Student: The target is the mRNA interferase EndoA from Planctomycetota, and the binder is a 72-residue minibinder.

Target sequence: MNVKRGDVVLVPFPFAGGGGVKRRPALVVQSDHNNSRLANTILAQITTRIRFVANEPTQLLLELSSHAGKQSGLLHDSAVSYENLITVLQADVVRVIGTLPDDTMLQINDCLKAALSLD

Starting binder sequence: SFQEILKKLGETGDFQVMTEAYRYLRAKHGDKMTKAEIKELADLMVKYLEDGDPKYMNAFIKVAMEIFKKYN

Backbone model:
Amino acid sequence: MNVKRGDVVLVPFPFAGGGGVKRRPALVVQSDHNNSRLANTILAQITTRIRFVANEPTQLLLELSSHAGKQSGLLHDSAVSYENLITVLQADVVRVIGTLPDDTMLQINDCLKAALSLD
Amino acid sequence: SFQEILKKLGETGDFQVMTEAYRYLRAKHGDKMTKAEIKELADLMVKYLEDGDPKYMNAFIKVAMEIFKKYN
Repeated sequence: MNVKRGDVVLVPFPFAGGGGVKRRPALVVQSDHNNSRLANTILAQITTRIRFVANEPTQLLLELSSHAGKQSGLLHDSAVSYENLITVLQADVVRVIGTLPDDTMLQINDCLKAALSLD
Repeated sequence: SFQEILKKLGETGDFQVMTEAYRYLRAKHGDKMTKAEIKELADLMVKYLEDGDPKYMNAFIKVAMEIFKKYN
């Protein structure tokens, strides 16, 4: 299946080399231009570990009560973490569970720049 | 070599290769790179990731090579 930037997807986790495999939500951050021409896509991890998210410039809080949270398909208040971007085959995506609005996706660019600037 | 990574980036347009080039440059010269140089590369990477237009990839290749040559 081909995914779109802003899709919230379920993927096998950890699919980069872990032992036991669970399905976890992740956010598609690769442009649709490249999603349409490459077999791979780029994901940002989504975590329910949100205790310190307000102090993390590399993370974006998604509360279930928010506009973005309501359309995300997530079951818990969560954060998108941009510290470790993951490359996966689009064929390995289990399914799309939701999508984030465009204004939320603009906020992600600042998080990505912060993550890339870390030493 | 760094030139081989950048050639592979130009041939594939794969963001993962772009991050490989960026990590190589940061590992080799990150202690010397200015905030402006880091910001310029990061901005181009984010624009390429978001938009996918090859012009951002080509600009990244040009700027990354200039920084590499500056510090070697």

Where does the binder sit?

Tutor: Across the target's C-terminal helix and tail, from Asn109 to Asp119, the stretch from Val29 to Arg37, and nearby strand residues such as Ile42. The binder's second and third helices supply most of the contacts. The structures here are modeled, not measured, so every effect on binding is a prediction.

Student: How is binding affected by V46E with E50Q?

Tutor: Very negatively, by prediction, so the start remains our working design. In the binder's third helix, Val46 rests against the target's Asn109, Leu112 and Lys113, while Glu50 touches the target's Arg5 and hydrogen-bonds to Asn109. The mutant has no reliable bound structure. Burying a charge beside Leu112 is a plausible cause, though the two substitutions can't be separated.

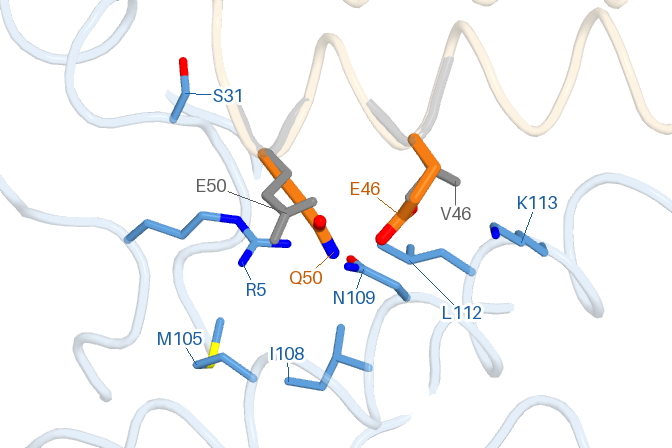
V46E and E50Q overlaid on the earlier pose near target Arg5, Asn109, Leu112 and Lys113, with old side chains gray, new ones orange and target residues blue. In every panel, a dashed line is a polar contact in that particular model; the text counts only contacts that most of the models share.

Student: I only have budget for mutants that improve binding. Does L49F with E50D qualify?

Tutor: It doesn't; predicted binding falls sharply. The binder's Leu49, also in helix 3, nestles among the target's Val29, Gln30, Ile42 and Leu112, and shares a backbone hydrogen bond with Ser31. The mutant can't be placed with confidence. A ring may crowd that pocket, and the shorter Asp50 may fall short of the target's Asn109.

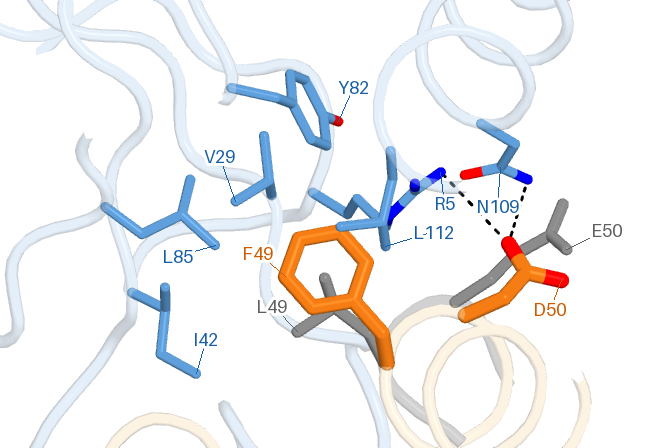
L49F and E50D beside target Arg5, Val29, Ile42, Asn109 and Leu112.

Student: What happens to binding in the Y22V, L49D mutant?

Tutor: It likely goes far down, with no dependable pose predicted. Tyr22, in the binder's second helix, lies against the target's Leu116 and hydrogen-bonds to its backbone. Valine has neither that reach nor the hydroxyl, and aspartate at 49 would bring a charge into a partly greasy pocket. Either could be responsible.

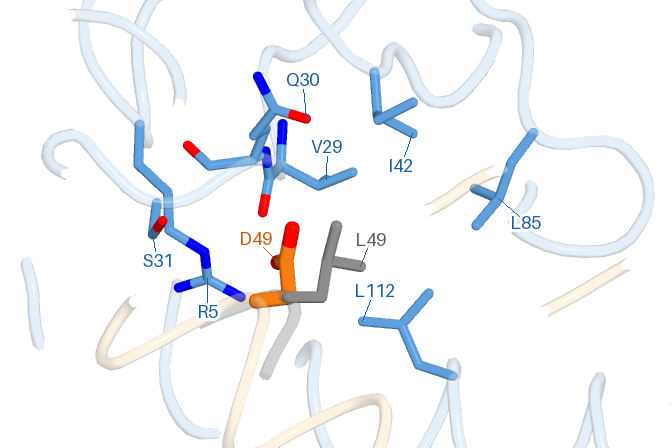
L49D overlaid on the earlier pose, among target Val29, Gln30, Ser31, Ile42 and Leu112.

Student: Is F15W with M45I deleterious to binding?

Tutor: Yes, it is predicted to be, though less severely than the previous mutants. The binder's Phe15, in helix 2, leans on target Ile42, and its Met45, in helix 3, on target Leu116. The new contacts are uncertain because no convincing complex emerges. Both substitutions stay hydrophobic, which suggests a problem of shape: tryptophan is bulkier, and branched isoleucine is less adaptable than methionine.

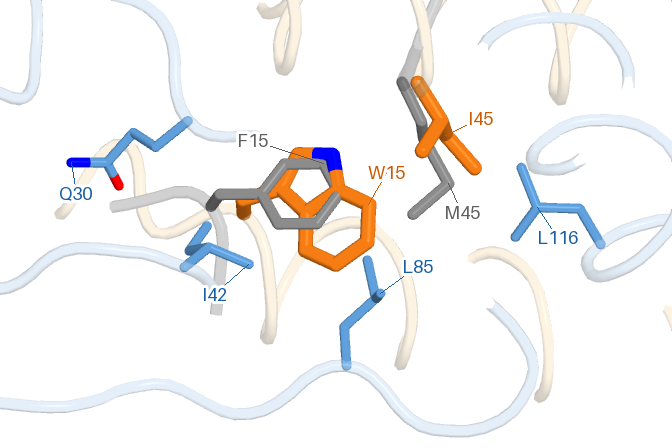
F15W and M45I with target Gln30, Ile42, Leu85 and Leu116.

Student: How is binding affected by L49F alone?

Tutor: Negatively, and the predicted loss is large. Leucine's fit against the target's Val29, Ile42 and Leu112 gives way to no trustworthy pose. So phenylalanine does harm even without E50D, probably because its rigid ring is too big for the pocket.

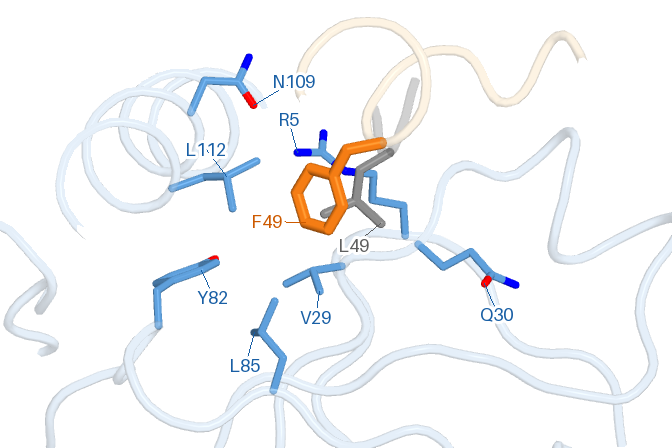
L49F among target Val29, Gln30, Tyr82, Leu85 and Leu112.

Student: Does K39S earn a place in my budget?

Tutor: It does; predicted binding goes up. Lys39, in the binder's third helix, makes no lasting contact with the target, whereas Ser39 hydrogen-bonds to the target's Lys113. Removing a positive charge near that lysine may also help. K39S joins the working design.

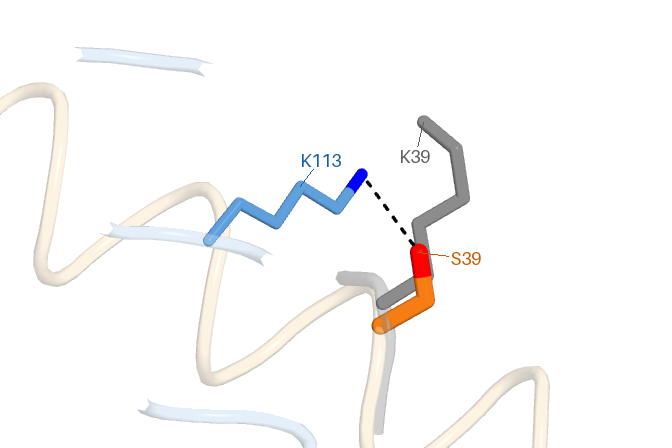
K39S next to target Lys113.

Student: What happens when Y22A and R26I are added to that?

Tutor: Binding is expected to go down, so neither is kept. Arg26, in the binder's second helix, hydrogen-bonds to the backbone of target Leu116 and Leu118 and forms a salt bridge with Asp119. Ile26 merely rests against Asp119, and Ala22 loses the tyrosine's hold on Leu116. Farther off, the backbones of binder Thr12 and Gly13 release target Arg37, and binder Gln16 trades contact with target Thr87 for a hydrogen bond to the backbone of Leu85. The end of the target's helix seems to want long hydrogen-bond donors.

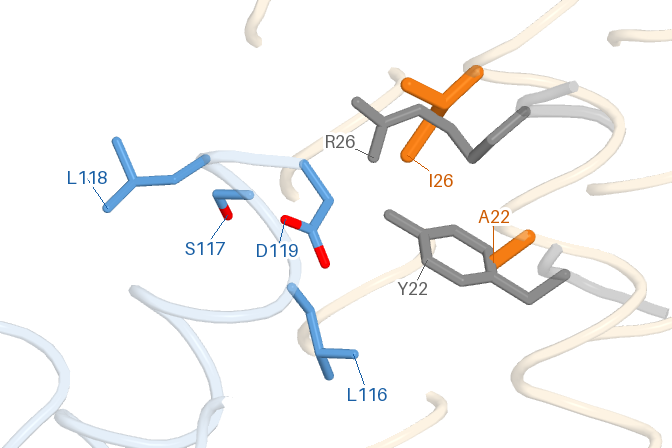
Y22A and R26I beside target Leu116, Ser117, Leu118 and Asp119.

Student: Is Q16M with L49N deleterious?

Tutor: No; it is predicted to be advantageous, and both enter the working design. In binder helix 2, Gln16 touches target Thr87, while Met16 settles on Ile42 and Leu85, a suitably nonpolar patch. The binder's Asn49 keeps the backbone bond to Ser31 and the contact with Leu112, and adds hydrogen bonds to the target's Tyr82 and Val29 backbone. That pocket apparently has polar partners for a compact, neutral amide. Binder Ile38 loses target Ser117, and binder Tyr48 its bond to Arg37, yet the pair comes out ahead. Neither substitution can be credited alone.

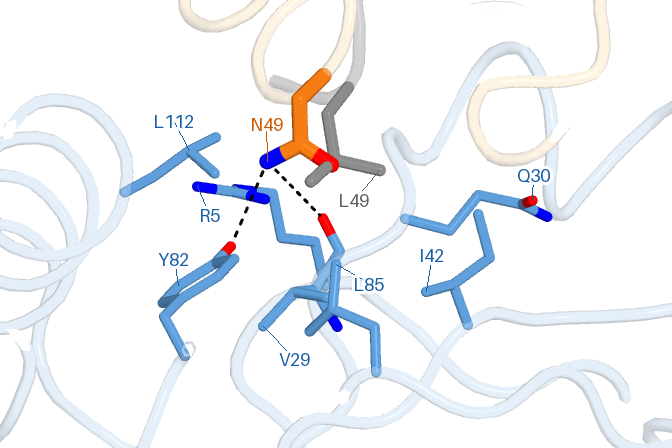
L49N among target Val29, Gln30, Ile42, Tyr82 and Leu112.

Student: How is binding affected by R26P with V46T?

Tutor: Very negatively in the prediction, which yields no reliable complex. Proline can't make the arginine's bonds to the target's tail and tends to disrupt helices. Threonine matches valine's shape but would put a hydroxyl near target Leu112. Their shares of the loss are unknown.

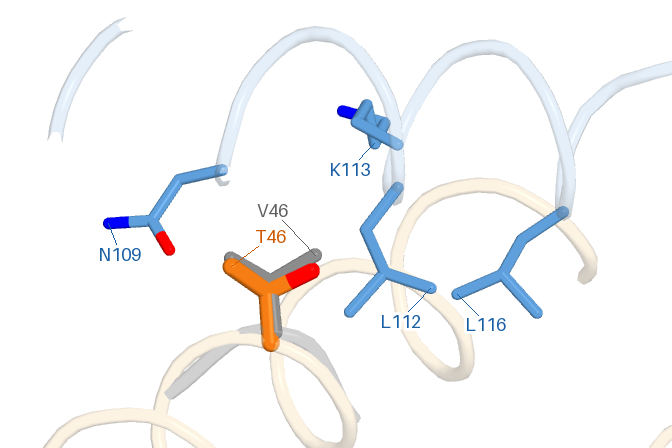
V46T overlaid on the earlier pose, with target Asn109, Leu112, Lys113 and Leu116.

Student: Does Y22R with N49W qualify as an improvement?

Tutor: It doesn't; computed binding drops steeply, and the binder's placement becomes uncertain. Arginine removes the aromatic ring lying on target Leu116. Tryptophan replaces the amide that bonds to target Val29 and Tyr82 and, like phenylalanine, probably overfills the pocket.

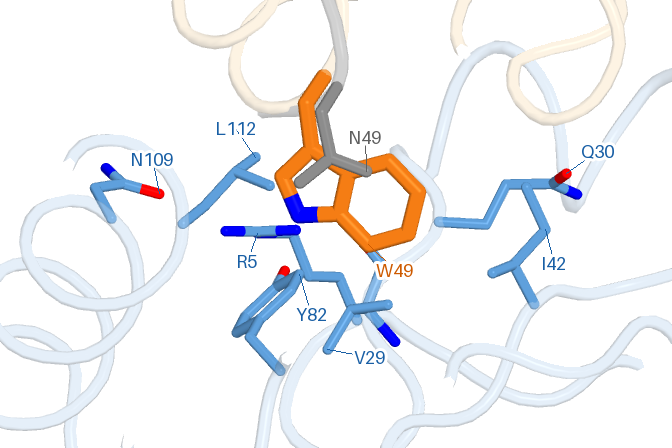
N49W overlaid on the earlier pose, among target Val29, Gln30, Ile42, Tyr82 and Leu112.

Student: What happens to binding in the Y48H, D51N mutant?

Tutor: It is predicted to go far down. In binder helix 3, Tyr48 hydrogen-bonds to target Asn34, but His48 only grazes Ser31, perhaps because it is too short to span the gap. Binder Asp51 brushes target Ser31 and His33, and Asn51 just Ser31. Two other hydrogen bonds also vanish, from binder Gly13 to target Arg37 and from binder Asn49 to target Tyr82, suggesting that this whole polar region loosens.

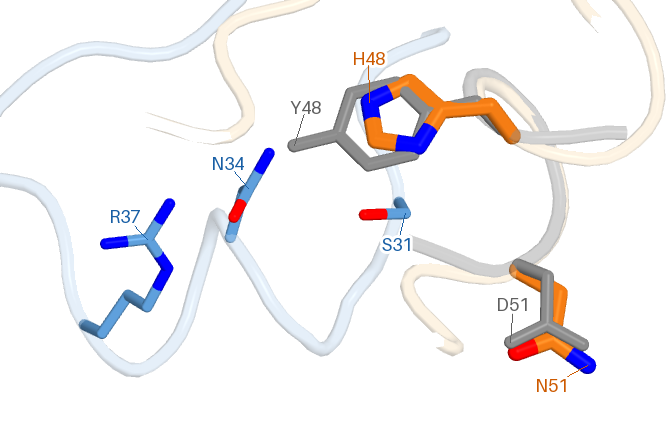
Y48H and D51N near target Ser31, Asn34 and Arg37.

Student: Is R26N with V46S deleterious?

Tutor: Yes, strongly so as modeled, leaving no credible pose. Asparagine lacks the length and charge that binder Arg26 offers target Asp119. Serine is smaller and more polar than Val46, so it would probably leave target Leu112 poorly covered.

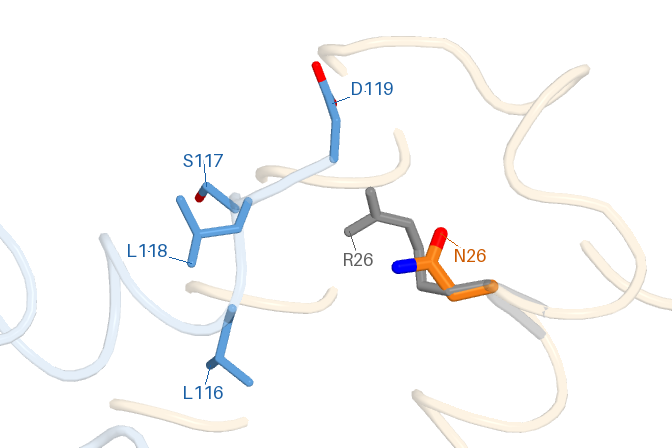
R26N overlaid on the earlier pose, beside target Leu116, Ser117, Leu118 and Asp119.

Student: How do R26L and D51S together affect binding?

Tutor: Negatively, by a wide predicted margin, and no dependable bound structure remains. Leucine suits a helix, but its side chain can form neither hydrogen bonds nor a salt bridge with the target's tail. Binder Asp51 has only glancing contacts, so position 26 is the easier explanation, but a role for D51S can't be excluded.

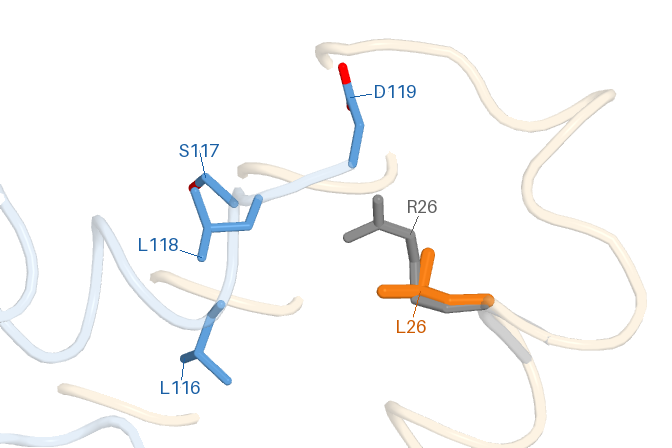
R26L overlaid on the earlier pose, near target Leu116, Leu118 and Asp119.

Student: Would V46L qualify for my budget?

Tutor: No; predicted binding goes down heavily. Binder Val46 fits against the target's Asn109, Leu112 and Lys113, and with leucine the binder finds no convincing seat. Since one extra carbon is the only change, the space between these helices is probably tight. Being hydrophobic isn't enough here.

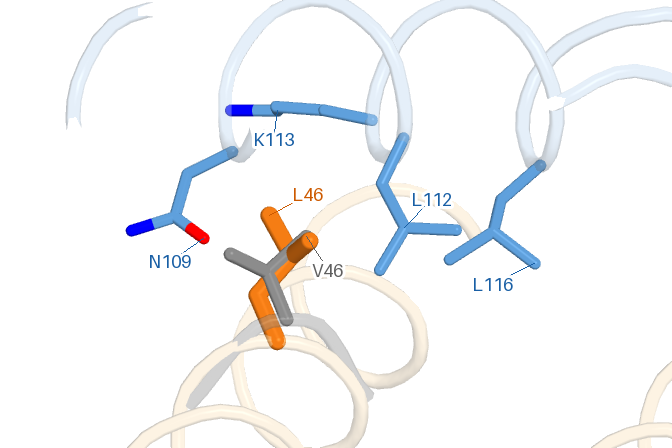
V46L against target Asn109, Leu112, Lys113 and Leu116.

Student: What happens with A42L and D51E?

Tutor: Binding likely goes far down, and the predicted complex is unreliable. Ala42, a turn from Val46 on the binder's third helix, sits against target Lys113 and Leu116, where leucine could wedge the helices apart. D51E keeps its charge at the rim and looks milder, though it isn't tested alone.

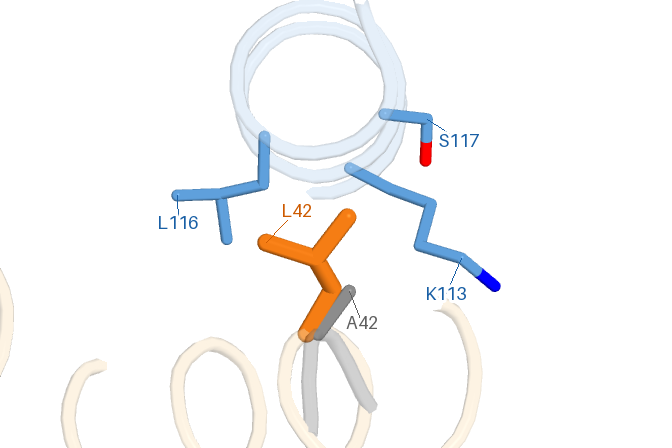
A42L overlaid on the earlier pose, with target Lys113, Leu116 and Ser117.

Student: Is T19L with E50A deleterious to binding?

Tutor: No; the prediction is favorable, and both are kept. Thr19, in binder helix 2, has no consistent contact, while Leu19 lightly touches target Leu85 and Leu116. Binder Ala50 gives up glutamate's hydrogen bond to target Asn109 and only skims Arg5, Ser31 and Asn109. Such faint contacts don't really explain the gain. Extra nonpolar cover or better helix formation might contribute.

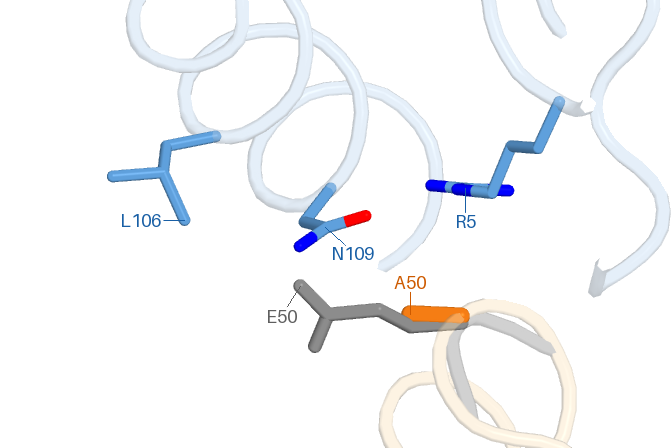
E50A near target Arg5, Leu106 and Asn109.

Student: Which design ranks best overall?

Tutor: This working design, carrying Q16M, T19L, K39S, L49N and E50A. It is predicted to bind far better than the start, with a confidently modeled interface.

Final binder sequence: SFQEILKKLGETGDFMVMLEAYRYLRAKHGDKMTKAEISELADLMVKYNADGDPKYMNAFIKVAMEIFKKYN

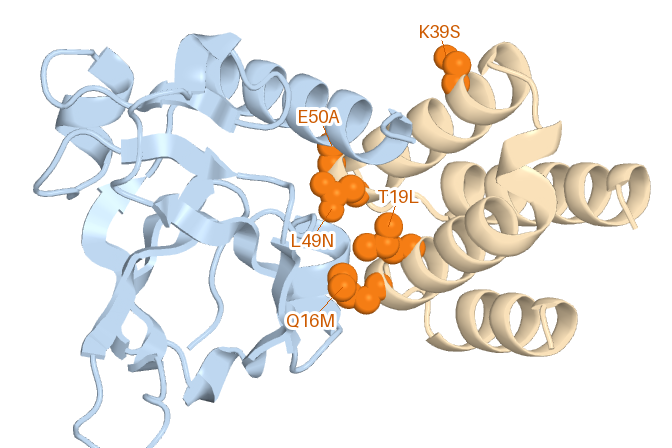
The whole final complex, with the target pale blue, the binder pale orange and the side chains that differ from the start as orange spheres.

Student: So what does this target want from a binder?

Tutor: Along the target's C-terminal helix, the predictions favor small nonpolar side chains, Ala42 and Val46, with the binder's Met45 covering target Leu116. The target's Lys113 takes a hydrogen bond from binder Ser39 and a salt bridge from Asp43. At the helix's end, the binder's Tyr22 and Arg26 supply long donors for the target backbone and a positive charge for Asp119.

Over target Ile42 and Leu85, the favored design is hydrophobic, with binder Phe15, Met16 and, more loosely, Leu19. Binder position 49 suits something compact and uncharged, with asparagine ranking best alongside Met16. The binder's Tyr48 and the backbone of Thr12 and Gly13 hold target Asn34 and Arg37, while position 50 can do without its acid, at least with Leu19 present.

The clearest things to avoid are leucine at binder position 46 and phenylalanine at 49. On evidence from paired substitutions, the predictions also disfavor bulk at 42, polarity at 46, charge at 49, reshaping 15 and 45, and replacing Tyr22, Arg26, Tyr48 or possibly Asp51.